# A minibinder against a gammaproteobacterial helix-turn-helix protein

The target was a helix-turn-helix protein from Gammaproteobacteria: MPGSLATQHFARRLKAARLAAGYTQTELGVRIGLEEDVASTRINRYEKAVHKADIETIEKMARELGVPAAYLLASDDRLAKAILGFASLKPGDQDAVLAAIKKLAPNLPDIV

Starting binder: SEDDKKDILEDAEVILKMYFKEGGISDDDLEELLNMKMFQKLAKIAFPGKSEEELREMIRKNPEEFRKSFLEKLKKQ

This is the structural model for those sequences.
């Protein structure tokens, strides 16, 4: 049985980010602290949506892959693209994007 | 190892599916593919000695033949 839709999105984004970074499953697993002899199996299970990573493991993978953890966790592809793009911008451009969002969605709660 | 070879082939198939559509590959997608680090690594394995420009030309000339040759070369590793 495949995992939940959210787990499937995470698995797909994890694989895409790993391929973009140029790491094999073994290389990624070793970088996040797994022993070499189990590294590829553990990463493969995440990428097949058979196993769920805990928050700490997600944060480690995101750091090594150079993407926000929020990108990996987003269940909506448009949101995932927005997160990845936003993180790549310089602070001034990030501020401009935040201002544009506030104009389009003026009732956003102040919960940051 | 056999696990590494299996992982490489699976990665290659995923990459090809991401970028090659019916009718080939768009110019924008081709540039994204050529800049993808895993593709660069796998292409050095499959076509040692081919430059980025040679790879671009091979893909533009016959995307389907490139796809088949890429997988075939990786399987022989």
């Amino acid at each position: 049985m495949p995992g939940s839709l959210a787990t499937q999105h995470f698995a797909r984004r994890l694989k895409a980010a790993r391929l973009a970074a140029g790491y094999t499953q073994t290389e990624l697993g070793v970088r996040i602290g797994l022993e070499e002899d189990v590294a590829s199996t553990r990463i493969n299970r995440y990428e097949k949506a058979v196993h769920k990573a805990d928050i700490e493991t997600i944060e480690k993978m995101a750091r090594e892959l150079g993407v926000p953890a929020a990108y990996l966790l987003a269940s909506d592809d448009r949101l995932a693209k927005a997160i990845l793009g936003f993180a790549s911008l310089k602070p001034g451009d990030q501020d401009a994007v935040l201002a544009a969002i506030k104009k389009l969605a003026p009732n956003l709660p102040d919960i940051v | 190892s056999e696990d590494d070879k299996k992982d490489i082939l699976e990665d290659a198939e995923v990459i090809l599916k991401m970028y090659f559509k019916e009718g080939g590959i768009s110019d924008d997608d081709l540039e994204e593919l050529l800049n993808m680090k895993m593709f660069q690594k796998l292409a050095k394995i499959a076509f040692p000695g081919k430059s980025e420009e040679e790879l671009r030309e091979m893909i533009r000339k016959n995307p389907e033949e490139f796809r088949k040759s890429f997988l075939e070369k990786l399987k022989k590793q």

All structures and effects on binding were computational predictions, not measurements.

## K37Y/K41L

In binder helix 3, K37 rested against target A21, while K41 hydrogen-bonded to the backbone of target G22 and formed a salt bridge with target E27. The variant was dropped, as it was predicted to bind far worse. No reliable binding mode emerged. Leucine cannot make either polar contact of K41, although the tyrosine may also have mattered.

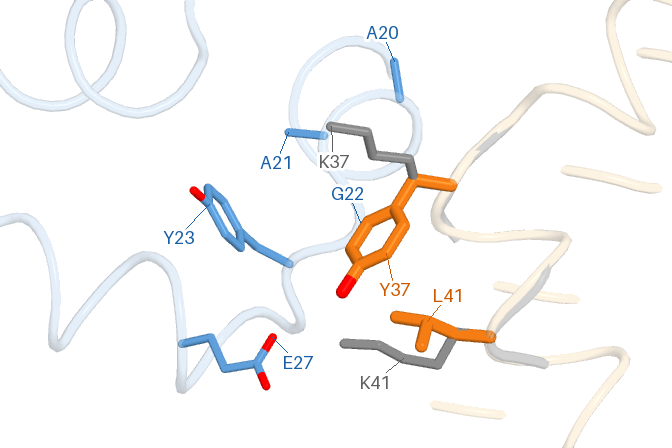
K37Y/K41L overlaid on the parent's pose near target A21, G22 and E27, with old side chains gray, new ones orange and target residues blue. The close-ups each come from a single predicted structure, whose polar contacts are dashed; only those that persist from model to model count as bonds in the text.

## D7A

D7, in binder helix 1, grazed target Q25 and S40. Following D7A, predicted binding was enhanced, and the variant became the parent for further mutations. A7 only brushed target Q25. Removing a carboxylate that lacked a firm partner may have lowered the cost of shedding water.

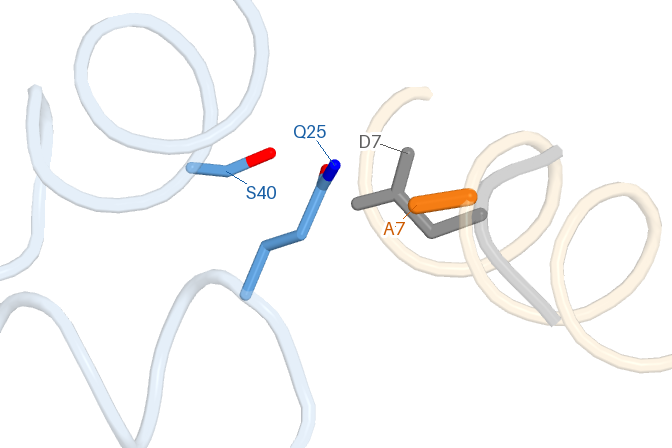
D7A beside target Q25 and S40.

## E10A/D11N/I15R/M38R

Binder E10 and D11 formed salt bridges with target K48 and R18, respectively. Binder D11, I15 and M38 surrounded target L19, with M38 also making a backbone hydrogen bond to it. After these mutations, modelled affinity fell far below the parent's. The binder could not be placed with confidence, plausibly because two acids were lost and two charges crowded a hydrophobic contact.

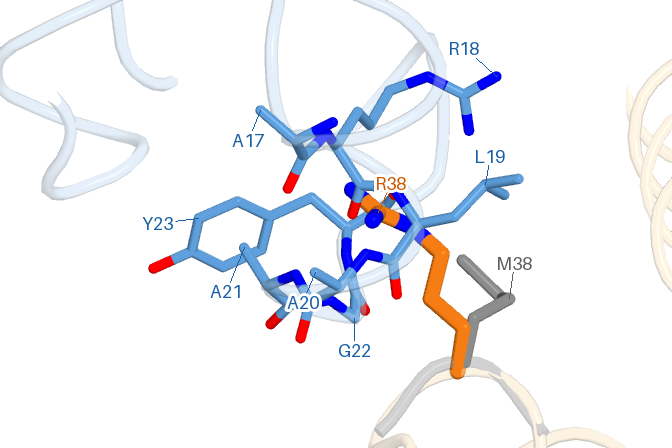
M38R overlaid on the parent's pose along target A17 to Y23.

## A7D/D29E/M38R/K41R

Binder A7 skimmed target Q25, and D29 had no lasting contact. M38 covered target L19, G22, Y23 and T24, while K41 engaged target G22 and E27. The set amounted to a predicted downgrade. R41 kept both polar contacts and D7 paired with target R18, but binder D4 lost a hydrogen bond to target T26. R38 gave up target Y23 and T24 and approached target R18, suggesting poorer packing and charge repulsion.

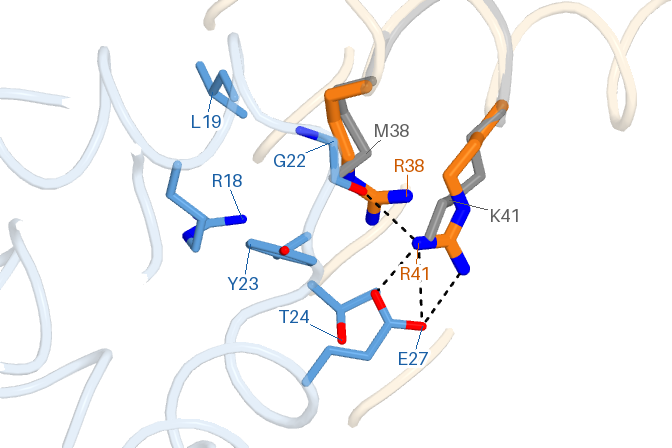
M38R/K41R near target R18, L19, G22 and E27.

## V14G/D29S

Binder V14, in helix 1, leaned on target K15, whereas D29, in helix 2, lay off the interface. The variant was predicted to bind better and was kept. Neither new residue held a contact, but binder M18 now met target A16, and K37 gained a backbone hydrogen bond with target A20. Polar links to target T26, K48 and E27 disappeared. Removing the valine may have let the binder settle differently, though its effect was not isolated.

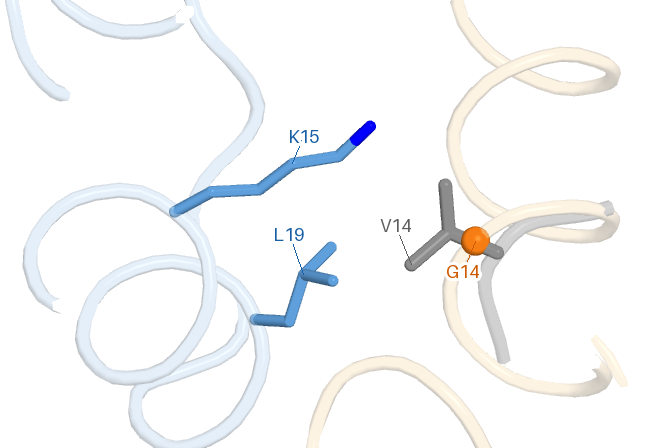
V14G beside target K15 and L19.

## D11E/K37I/M38I/K41L

Binder D11 paired with target R18, while K37, M38 and K41 hydrogen-bonded to the target backbone at A20, L19 and G22. Following these mutations, computed binding was sharply reduced, and no dependable pose remained. Adjacent β-branched isoleucines may have disturbed the backbone pairing, and leucine could not supply the lysine's hydrogen bond.

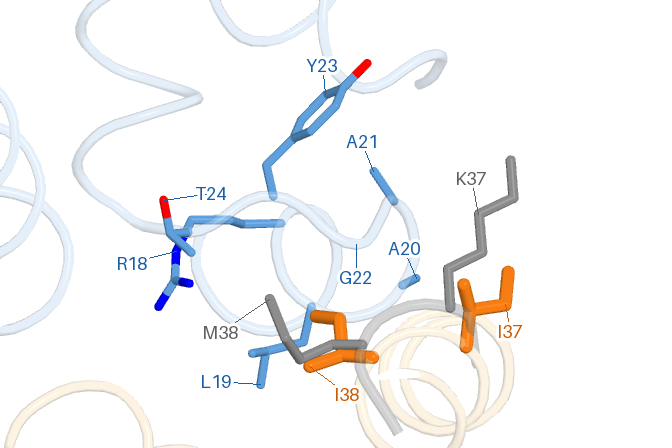
K37I/M38I overlaid on the parent's pose along target R18 to T24.

## M18I/D28E

M18, in binder helix 1, touched target A16, and D28, in helix 2, had no steady partner. After M18I/D28E, the binder showed a large loss in predicted affinity. I18 did not hold target A16, and K37 lost its bond to target A20, although K41 regained target E27. Methionine's longer reach probably helped seat the binder, but D28E could have contributed to the loss.

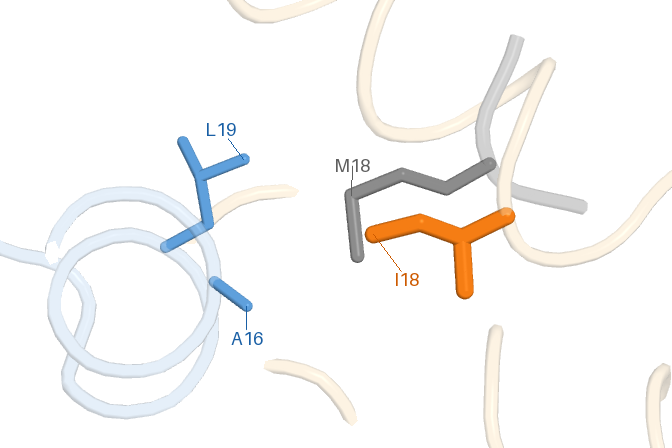
M18I beside target A16 and L19.

## E10Q/M18N/M36Y/M38I

Binder E10 only grazed target K15. M18 contacted target A16, while M38 and the binder loop residue M36 both met target L19. The combination was a severe downgrade to modelled binding, with no convincing complex. Polar, aromatic and branched side chains presumably followed this surface less well than three flexible methionines.

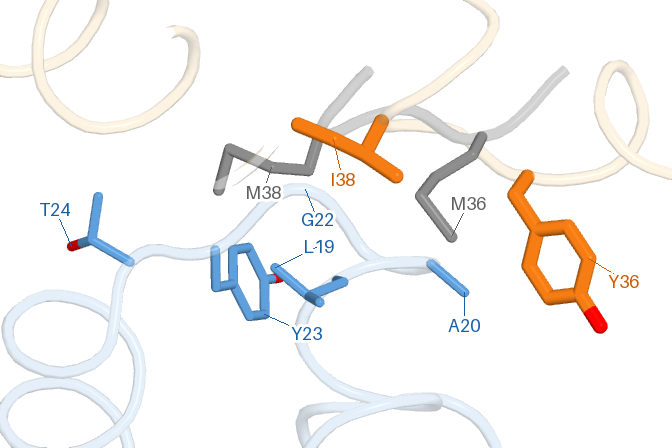
M36Y/M38I near target L19, A20 and Y23.

## Y19F/D28E/L33M/N35K

Neither Y19 in binder helix 1 nor D28, L33 and N35 in helix 2 touched the target consistently. The variant was expected to bind better and became the parent. The new residues also stayed off the interface, so contacts did not explain the gain. The presence of D28E here pointed toward M18I as the cause of the earlier M18I/D28E loss.

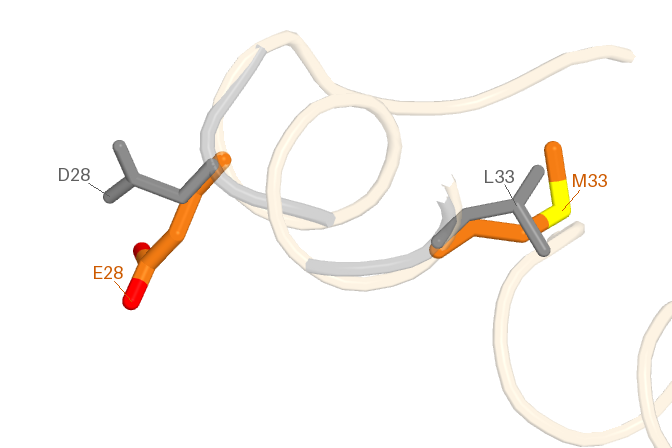
D28E/L33M, with no target residue close enough to draw.

## I8R/L16F/K41R/K44A

Of these binder residues, only K41 had a steady partner, the backbone of target G22. Following the mutations, predicted binding improved, and all four were carried forward. R41 kept that hydrogen bond and restored the salt bridge to target E27, while the others made no lasting contact. Arginine's broad guanidinium group may have served both partners more easily, though it was never tested alone.

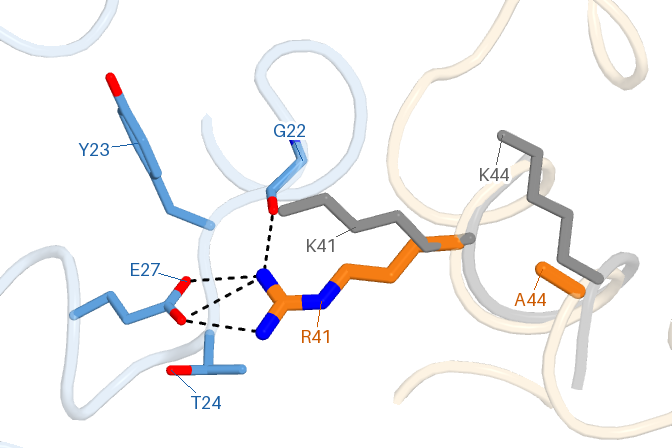
K41R/K44A near target G22 and E27.

## D11V/I15Y/K37S/M38Y

Binder D11 paired with target R18, I15 brushed target L19, and K37 and M38 lay along target L19 to T24. After these substitutions, computed affinity dropped steeply from the parent's, and the binder's position became uncertain. Loss of the salt bridge and crowding by two aromatic rings were both plausible causes.

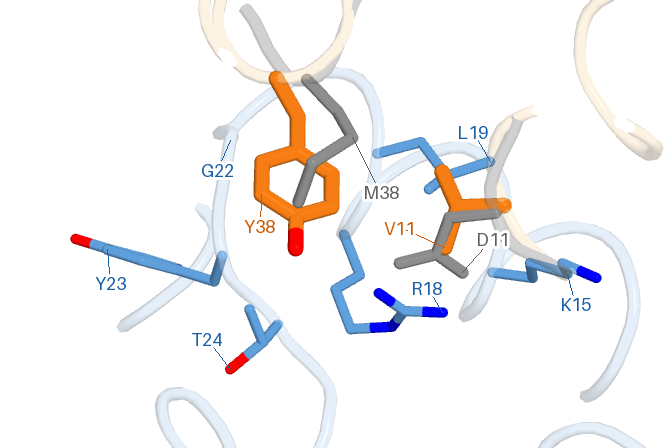
D11V/M38Y overlaid on the parent's pose near target R18, L19 and Y23.

## G14V/F19Y/R41K/A44K

These mutations restored four starting residues. Binder G14 had skimmed target K15, R41 had held target G22 and E27, and F19 and A44 had no steady partners. The reversion was a downgrade to predicted binding. K41 retained both polar contacts, and V14 pressed on target K15 and L19, but M18 lost target A16 and K37 lost its bond to target A20. This mirrored V14G/D29S, suggesting that bulk at position 14 obstructed those contacts.

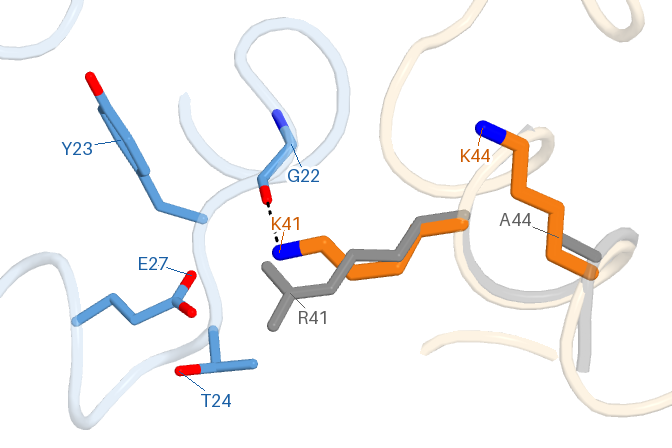
R41K/A44K near target G22 and E27.

## D11Y/M36I/M38E/R41L

Binder D11 and R41 supplied the salt bridges to target R18 and E27, while M36 and M38 flanked target L19. The variant was predicted to bind far worse and was discarded. It had no well-defined pose, probably because both bridging charges were removed and a carboxylate entered a nonpolar contact.

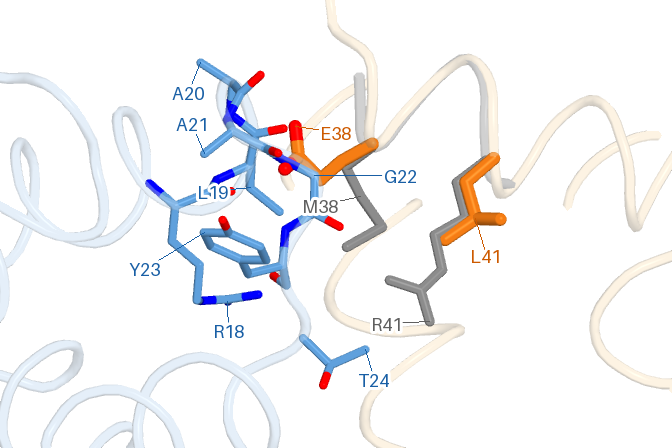
M38E/R41L overlaid on the parent's pose along target R18 to T24.

## M36F

Binder M36, in the loop before helix 3, nestled against target L19 and A20. Following M36F alone, modelled binding was greatly reduced, and no trustworthy arrangement was found. Hydrophobicity was apparently not enough, as a rigid ring may not fit where a slender, flexible chain did.

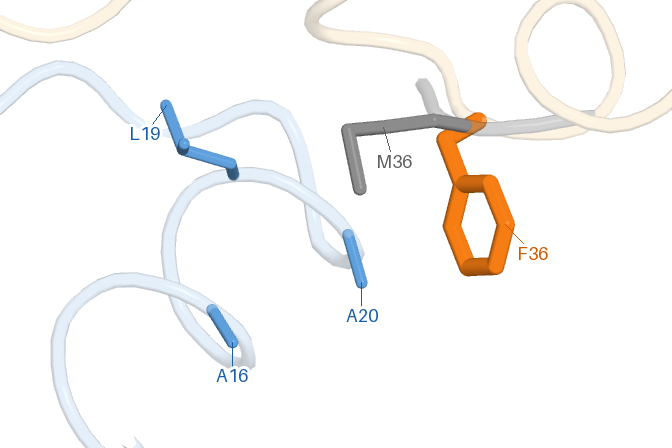
M36F overlaid on the parent's pose near target A16, L19 and A20.

## K37N/M38G

Binder K37 and M38 made backbone hydrogen bonds with target A20 and L19 and together covered target A21 to T24. After K37N/M38G, expected affinity was lower than the parent's. N37 still touched target A21 but lost its hydrogen bond, whereas G38 kept its bond and lost its packing. The binder thus seemed able to dock without the methionine side chain, though less favorably.

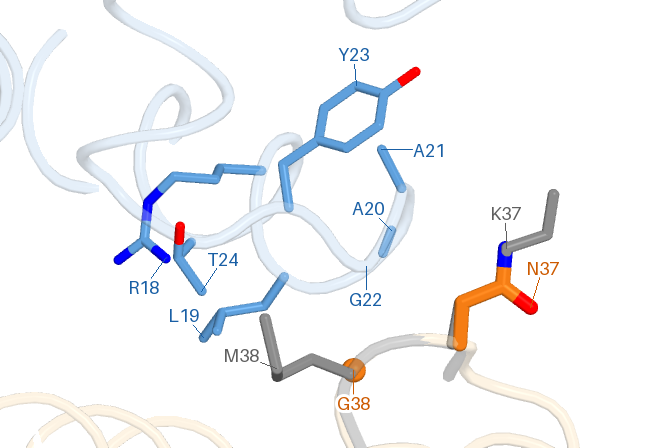
K37N/M38G along target R18 to T24.

## G14W/M38Q

Binder G14 scarcely reached target K15, while M38 spanned target L19, G22, Y23 and T24. The pair was a major downgrade to computed binding. W14 contacted target K15, A16 and L19, and salt bridges formed to target K48 and K15. However, Q38 lost target Y23 and T24, M18 left target A16, and both M36's packing and K37's bond to target A20 vanished. As with valine, bulk at position 14 may have displaced better contacts than it created.

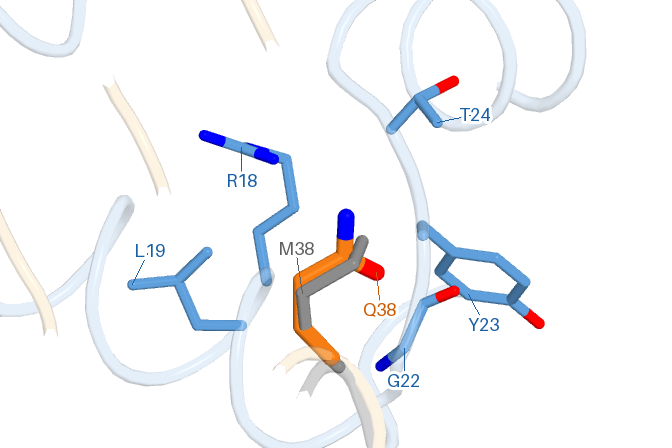
M38Q near target L19, G22, Y23 and T24.

## S1D/E13R/F20R/M36S

Binder S1, E13 and F20 had no persistent contacts, whereas M36 lay against target L19 and A20. The variant was dropped, with far weaker predicted binding and no reliable pose. Serine was probably too short and polar to replace methionine, although the three new charges may also have mattered.

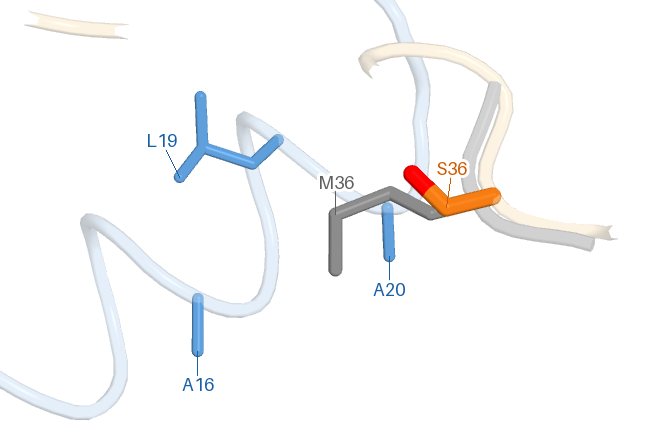
M36S overlaid on the parent's pose near target A16, L19 and A20.

## The resulting design and the target's preferences

The best design arose from I8R/L16F/K41R/K44A and also carried D7A, V14G/D29S and Y19F/D28E/L33M/N35K. It had a confidently modelled interface and was predicted to bind far better than the starting binder.

Final sequence: SEDDKKARLEDAEGIFKMFFKEGGISDESLEEMLKMKMFQRLAAIAFPGKSEEELREMIRKNPEEFRKSFLEKLKKQ

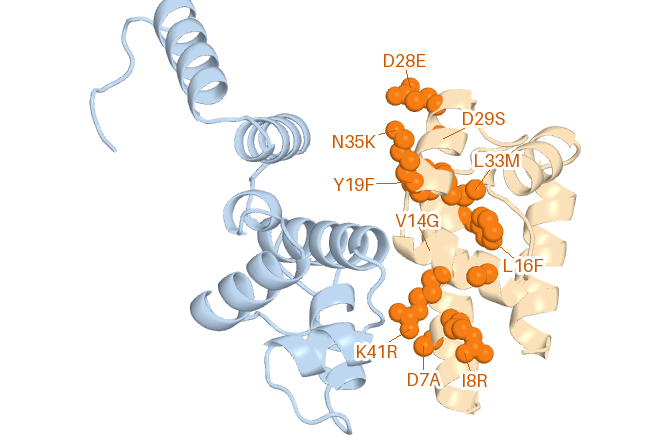
The final complex, with the target pale blue, the binder pale orange and side chains that differ from the start as orange spheres.

The predictions favored a binder fitted closely around target L19 and the neighboring G22 to T24 loop. Flexible, nonpolar methionines did most of the packing: binder M18 on target A16, M36 on target L19 and A20, and M38 across target L19 and the loop. The backbones of binder K37 and M38 paired with those of target A20 and L19. Complementary charges flanked this center, with aspartate at binder position 11 for target R18 and a long basic residue at 41, possibly best arginine, for target G22 and E27.

Small residues were favored at binder positions 7 and 14. The clearest thing to avoid was phenylalanine at 36. Bulk at 14, leucine at 41 and every replacement of binder D11, M18, K37 or M38 also accompanied weaker predicted binding, although these were tested only in combinations.